Student: The target is a leucine-rich repeat domain-containing protein from Paenibacillus: MNKNDDESLTKEDLESLTDVFLSGKGIKSLQGLEYAVNVTTLDLSRNPINDLSPLAGLIKLRRLEAADNNIKDLAPVSKTTGLG

The starting antibody Fv, numbered sequentially along each chain, is: VH: EVQLVESGGGLVQPGGSLRLSCAASGFPFVAIPIHWVRQAPGKGLEWVAYILALFSLTSYADSVKGRFTISADTSKNTAYLQMNSLRAEDTAVYYCARDNTENPRELNHYFPYWGQGTLVTVSS VL: DIQMTQSPSSLSASVGDRVTITCRASQSIGNNLAWYQQKPGKAPKLLIYSASSLQSGVPSRFSGSRSGTDFTLTISSLQPEDFATYYCQQYTSPSPLTFGQGTKVEIK

How does it sit on the target?

Tutor: It has no reliable placement, so its contacts are unknown. All structures and outcomes here are computed predictions, not measurements.

Student: Categorise heavy V30Y, F55Y and L107M, in CDR-H1, H2 and H3 respectively: affinity-enhancing, reducing or neutral?

Tutor: Affinity-reducing, by prediction, so the parent stays. The mutant also lacks a dependable pose, leaving no contacts to explain why.

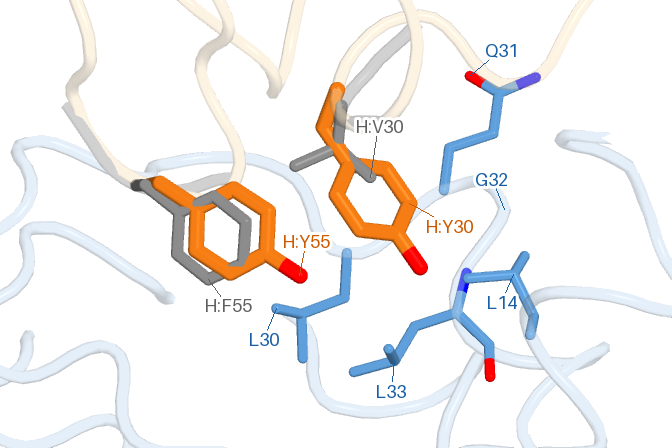
Heavy F55Y and V30Y near target L14, L30 and L33, with the parent overlaid on the mutant's pose, old side chains gray, new ones orange and target residues blue. Only one of the repeated predictions is pictured each time, with dashes for its possible hydrogen bonds; some don't hold up in repeat predictions, and the text doesn't count them.

Student: What happens to binding with heavy L52F and F55W, both in CDR-H2?

Tutor: Predicted binding gets weaker, and neither is kept. Both add bulk, but with placement still uncertain, the cause is unclear.

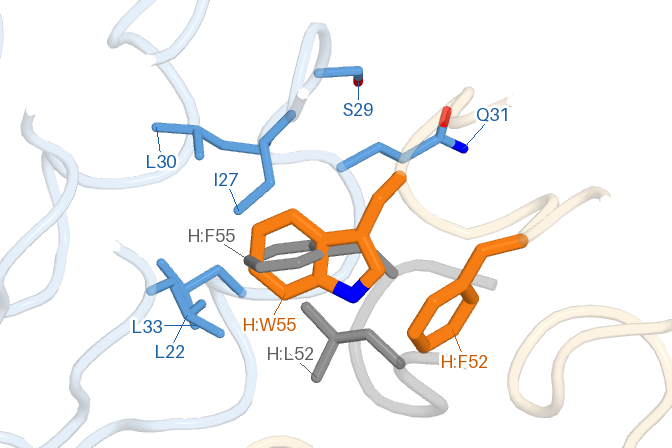
Heavy F55W and L52F with target L22, I27 and L30.

Student: Would ordering heavy D99E, in CDR-H3, give me a better binder?

Tutor: Yes, a better predicted binder, and the new parent. A credible pose appears, with heavy E99 forming a salt bridge to target K25. The extra methylene probably brings the carboxylate within reach of the lysine.

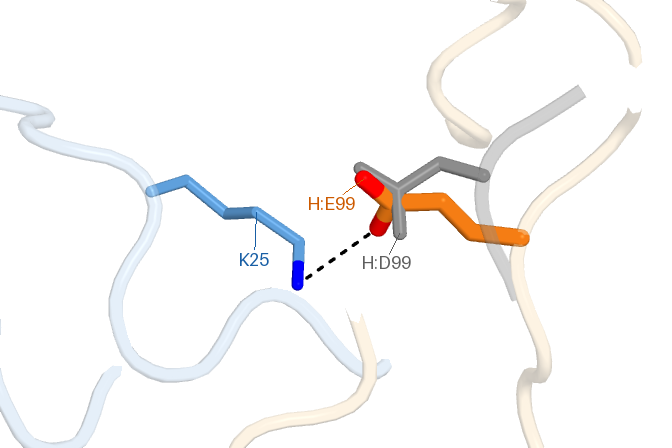
Heavy D99E with target K25.

Student: Heavy L54 rests against target L14 and L33, heavy L57 meets target I27, and heavy E106 grazes target S23. Evaluate L54K, L57V and E106A.

Tutor: Predicted affinity decreases sharply, so the parent stays. The pose becomes unreliable. Putting a charge among leucines may be costly, though the three substitutions cannot be separated.

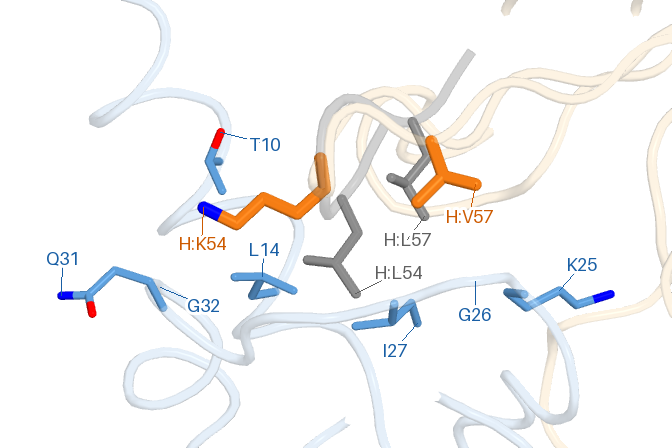
Heavy L54K and L57V with target L14 and I27.

Student: Light P94, in CDR-L3, lies against target K25. How would P94N change engagement?

Tutor: It leaves modelled engagement about unchanged and is not kept. Asparagine still touches target K25 and adds a hydrogen bond to its backbone, perhaps only repaying the cost of shedding water.

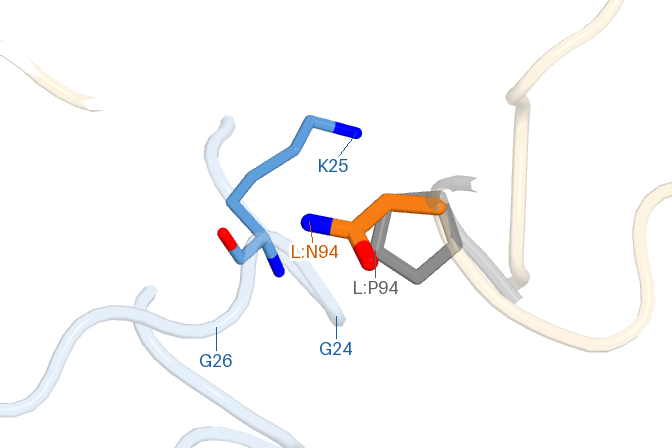
Light P94N with target G24, K25 and G26.

Student: Heavy S56 brushes target N2, and heavy L107 skims target S23, G24 and R46. Categorise S56T with L107F.

Tutor: Affinity-reducing in the prediction, so both are dropped. Phenylalanine presses against target G24 and R46, but threonine has no lasting contact, and heavy L57 loses target I27. That hydrophobic loss may outweigh the gain.

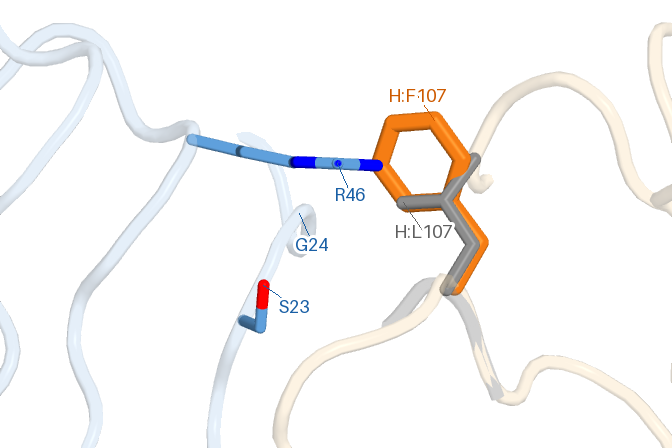
Heavy L107F with target S23, G24 and R46.

Student: Heavy A53 just reaches target L9, heavy T101 grazes target F21, and heavy P112 has no stable contact. What happens with A53I, T101S and P112D?

Tutor: Predicted binding improves, and all three carry forward. Heavy I53 packs against target E7 and L9 and makes a backbone hydrogen bond to N4, while contacts at the other two positions are unchanged. Heavy L52, L54 and F55 gain target K25, L17 and L22 respectively. CDR-H2 may be better seated, but no substitution is isolated.

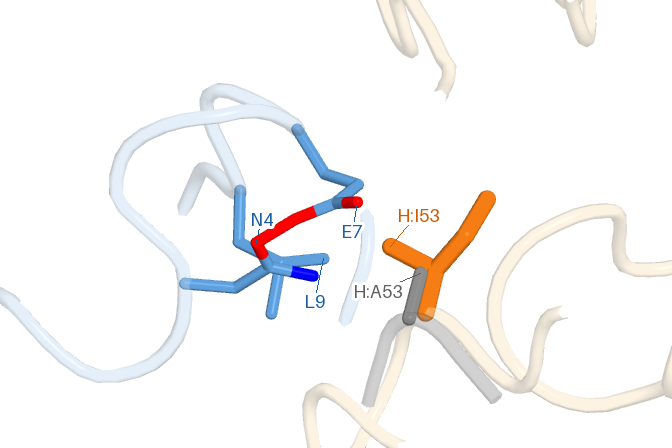
Heavy A53I with target N4, E7 and L9.

Student: Heavy L52 touches target L22 and K25, and heavy F55 covers target L22, I27, S29 and L30. Would L52V with F55V give me a better binder?

Tutor: No, a worse one by prediction, so the parent stays. Heavy V52 keeps only target L22, and heavy V55 only target I27. Contacts elsewhere come and go, but valines seem too short for this patch.

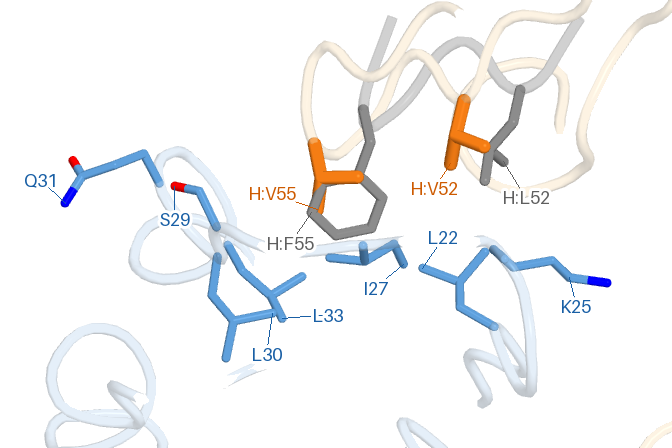
Heavy F55V and L52V with target L22, K25, I27 and L30.

Student: Heavy P28 grazes target L17, heavy L54 meets target L17 and L33, and light P94 touches target K25. Evaluate heavy P28I and L54F with light P94S.

Tutor: Computed affinity decreases, and none is kept. Isoleucine reaches target D13 and L17, and phenylalanine L14, G32 and L33, but serine only brushes G24 and K25. Heavy V30 loses target D13, and heavy R105 loses its backbone hydrogen bonds, suggesting that local gains disturb the wider fit.

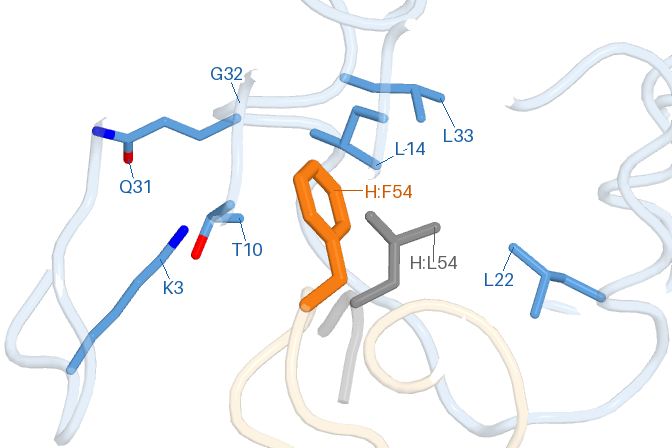
Heavy L54F with target L14, G32 and L33.

Student: How would light P94V alone change engagement, replacing that proline against target K25?

Tutor: It weakens predicted engagement, so the parent stays. Valine makes no lasting contact here, and the lost packing is the likely cost.

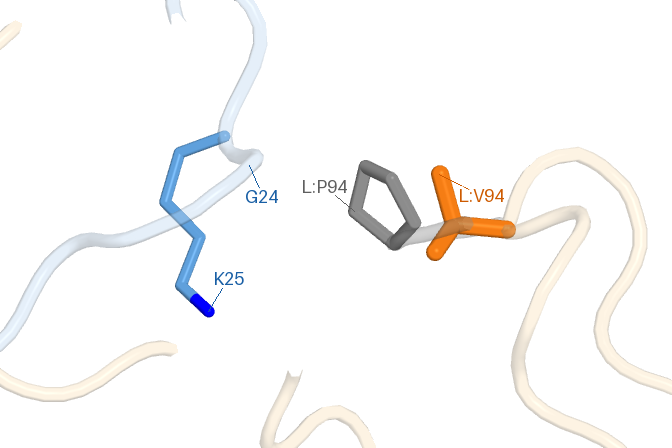
Light P94V with target G24 and K25.

Student: Heavy R105 forms a salt bridge with target E65 and backbone hydrogen bonds to D43 and R46. Heavy H109 hydrogen-bonds to target G24 and K25 and leans on the latter. Categorise R105G with H109S.

Tutor: Affinity-enhancing, as modelled, making this the parent. Glycine loses the salt bridge but keeps both backbone bonds, and serine still bonds to target K25. Heavy P33, P104 and L107 gain packing against target L22, R63 and S23 respectively. Together, the smaller residues may let CDR-H3 settle closer.

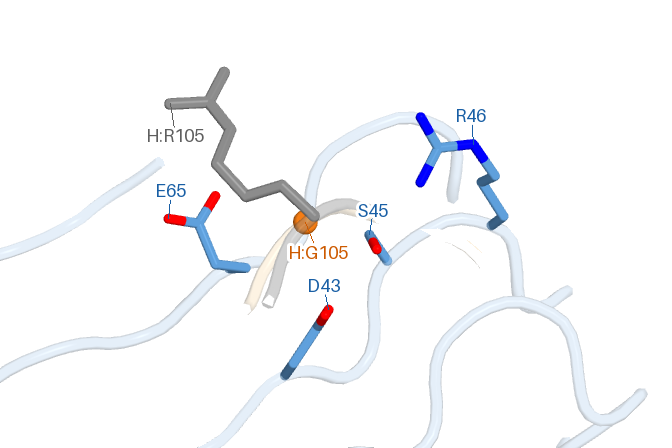
Heavy R105G with target D43, R46 and E65.

Student: Heavy L52 touches target L22 and K25, heavy E99 pairs with that lysine, and heavy L107 meets target S23 and R46. What happens with L52F, E99V and L107W?

Tutor: Predicted binding gets much weaker, so the parent stays. No trustworthy pose remains. Valine cannot form the salt bridge, a plausible cause, though the two larger rings may also crowd the interface.

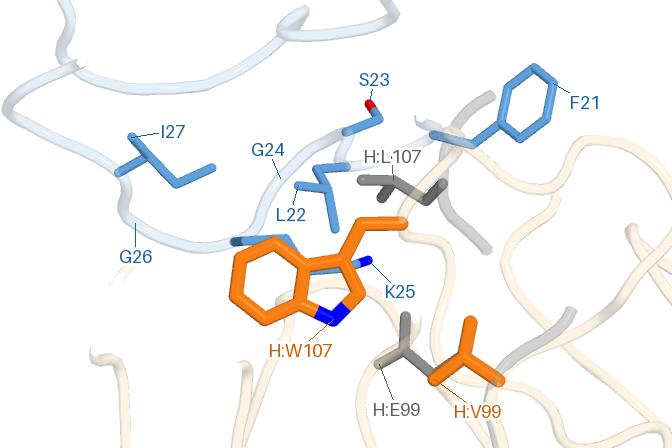
Heavy L107W and E99V overlaid on the parent's pose, with target S23, G24 and K25.

Student: Light P96 has no persistent target contact. Would ordering P96G give me a better binder?

Tutor: No, an equivalent one by prediction, and the parent stays. Glycine makes no lasting contact either, which probably explains why.

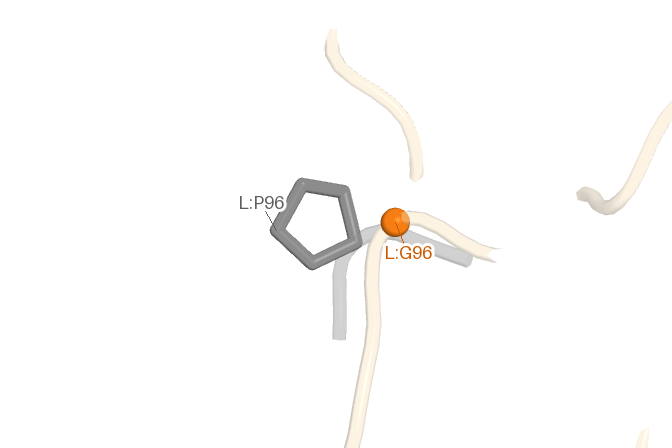
Light P96G, with no target residue close enough to draw.

Student: Heavy S101 grazes target F21, light P94 now touches target G24 and K25, and light P96 still lacks a partner. Evaluate heavy S101N with light P94V and P96G.

Tutor: Predicted affinity increases, and all three are kept. Asparagine hydrogen-bonds to the backbone of target D19 and F21 and packs against F21. Valine touches target K25 this time, while glycine stays unengaged. The amide gripping that strand is the likeliest reason, since neither light substitution helps in its single mutant, but S101N is not tested alone.

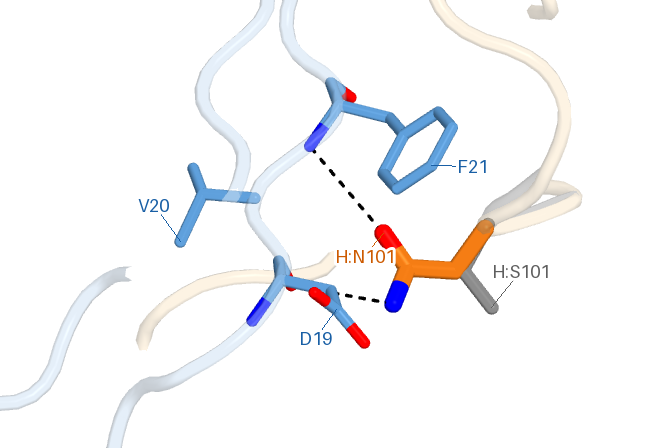
Heavy S101N with target D19, V20 and F21.

Student: Heavy I51 has no stable contact, heavy E102 brushes target F21, and heavy G105 bonds to target D43 and R46. How would I51A, E102A and G105S change engagement?

Tutor: They weaken modelled engagement and are dropped. Serine keeps only the bond to target R46. Despite new contacts with target M1, heavy L54 and P104 lose target L17 and R63 respectively. The loops may shift, but the parent with heavy R105 makes both bonds, so glycine is not essential for them.

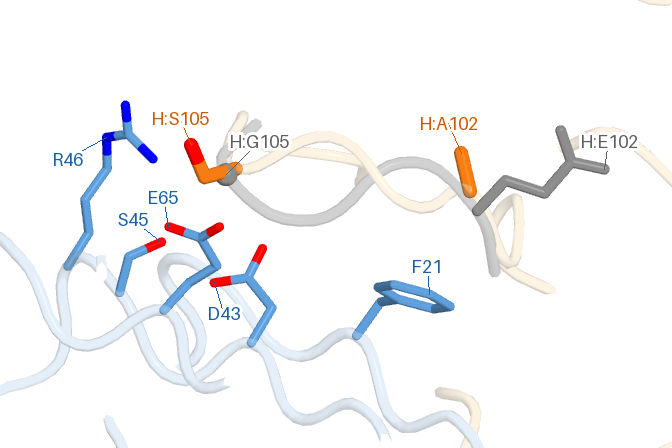
Heavy G105S and E102A with target F21, D43 and R46.

Student: Heavy E106 skims target S23, D43 and R46, and heavy S109 hydrogen-bonds to target K25. Categorise E106R with S109T.

Tutor: Affinity-reducing, by prediction, so the parent stays. Both positions keep their contacts, but heavy P33 loses target K25. Repulsion from target R46 or crowding by threonine's methyl is possible, though the contacts do not settle it.

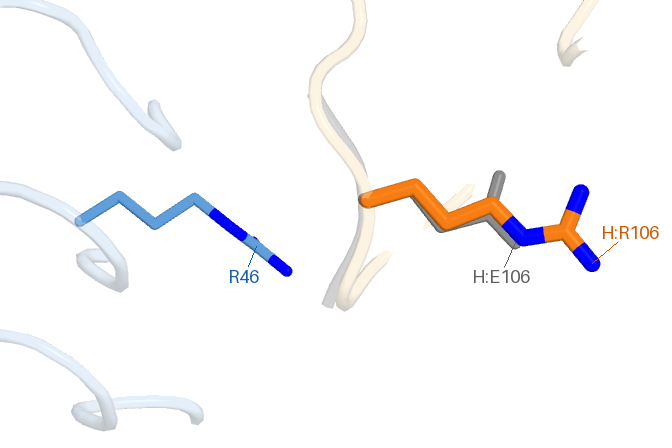
Heavy E106R with target R46.

Student: Which design is best overall?

Tutor: The current parent, predicted to be far better than the start. It carries heavy A53I, D99E, T101N, R105G, H109S and P112D, with light P94V and P96G: VH: EVQLVESGGGLVQPGGSLRLSCAASGFPFVAIPIHWVRQAPGKGLEWVAYILILFSLTSYADSVKGRFTISADTSKNTAYLQMNSLRAEDTAVYYCARENNENPGELNSYFDYWGQGTLVTVSS VL: DIQMTQSPSSLSASVGDRVTITCRASQSIGNNLAWYQQKPGKAPKLLIYSASSLQSGVPSRFSGSRSGTDFTLTISSLQPEDFATYYCQQYTSVSGLTFGQGTKVEIK

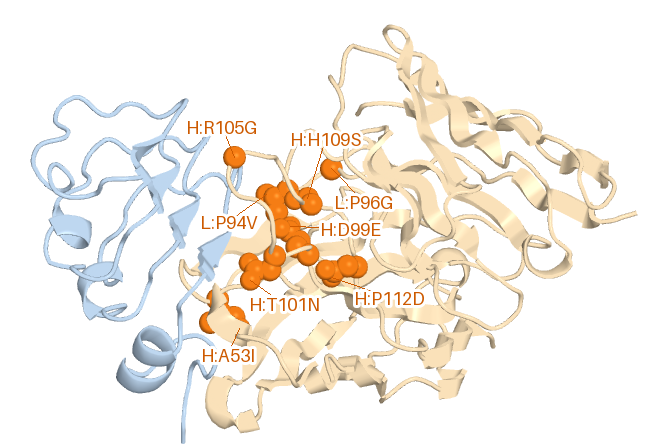
The final complex, with the target pale blue, the binder pale orange and side chains that differ from the start as orange spheres.

Student: What does this target want from a binder?

Tutor: The predictions favor surrounding target K25 with a glutamate at heavy 99, the one gain traced to a single substitution, and hydrogen bonds from heavy N108 and S109. They also favor an amide at heavy 101 against the backbone of target D19 and F21, heavy P104 against target F21, T41 and R63, and a backbone at heavy 105 that reaches target D43 and R46. Hydrophobic heavy L52, L54, F55 and L57 cover target L17, L22, I27 and L30, with CDR-H1 packing alongside.

They disfavor mutants that remove the salt bridge to target K25, charge or resize those CDR-H2 residues, or put an aromatic ring at heavy 107. Those warnings come from combined substitutions, so each is less certain on its own.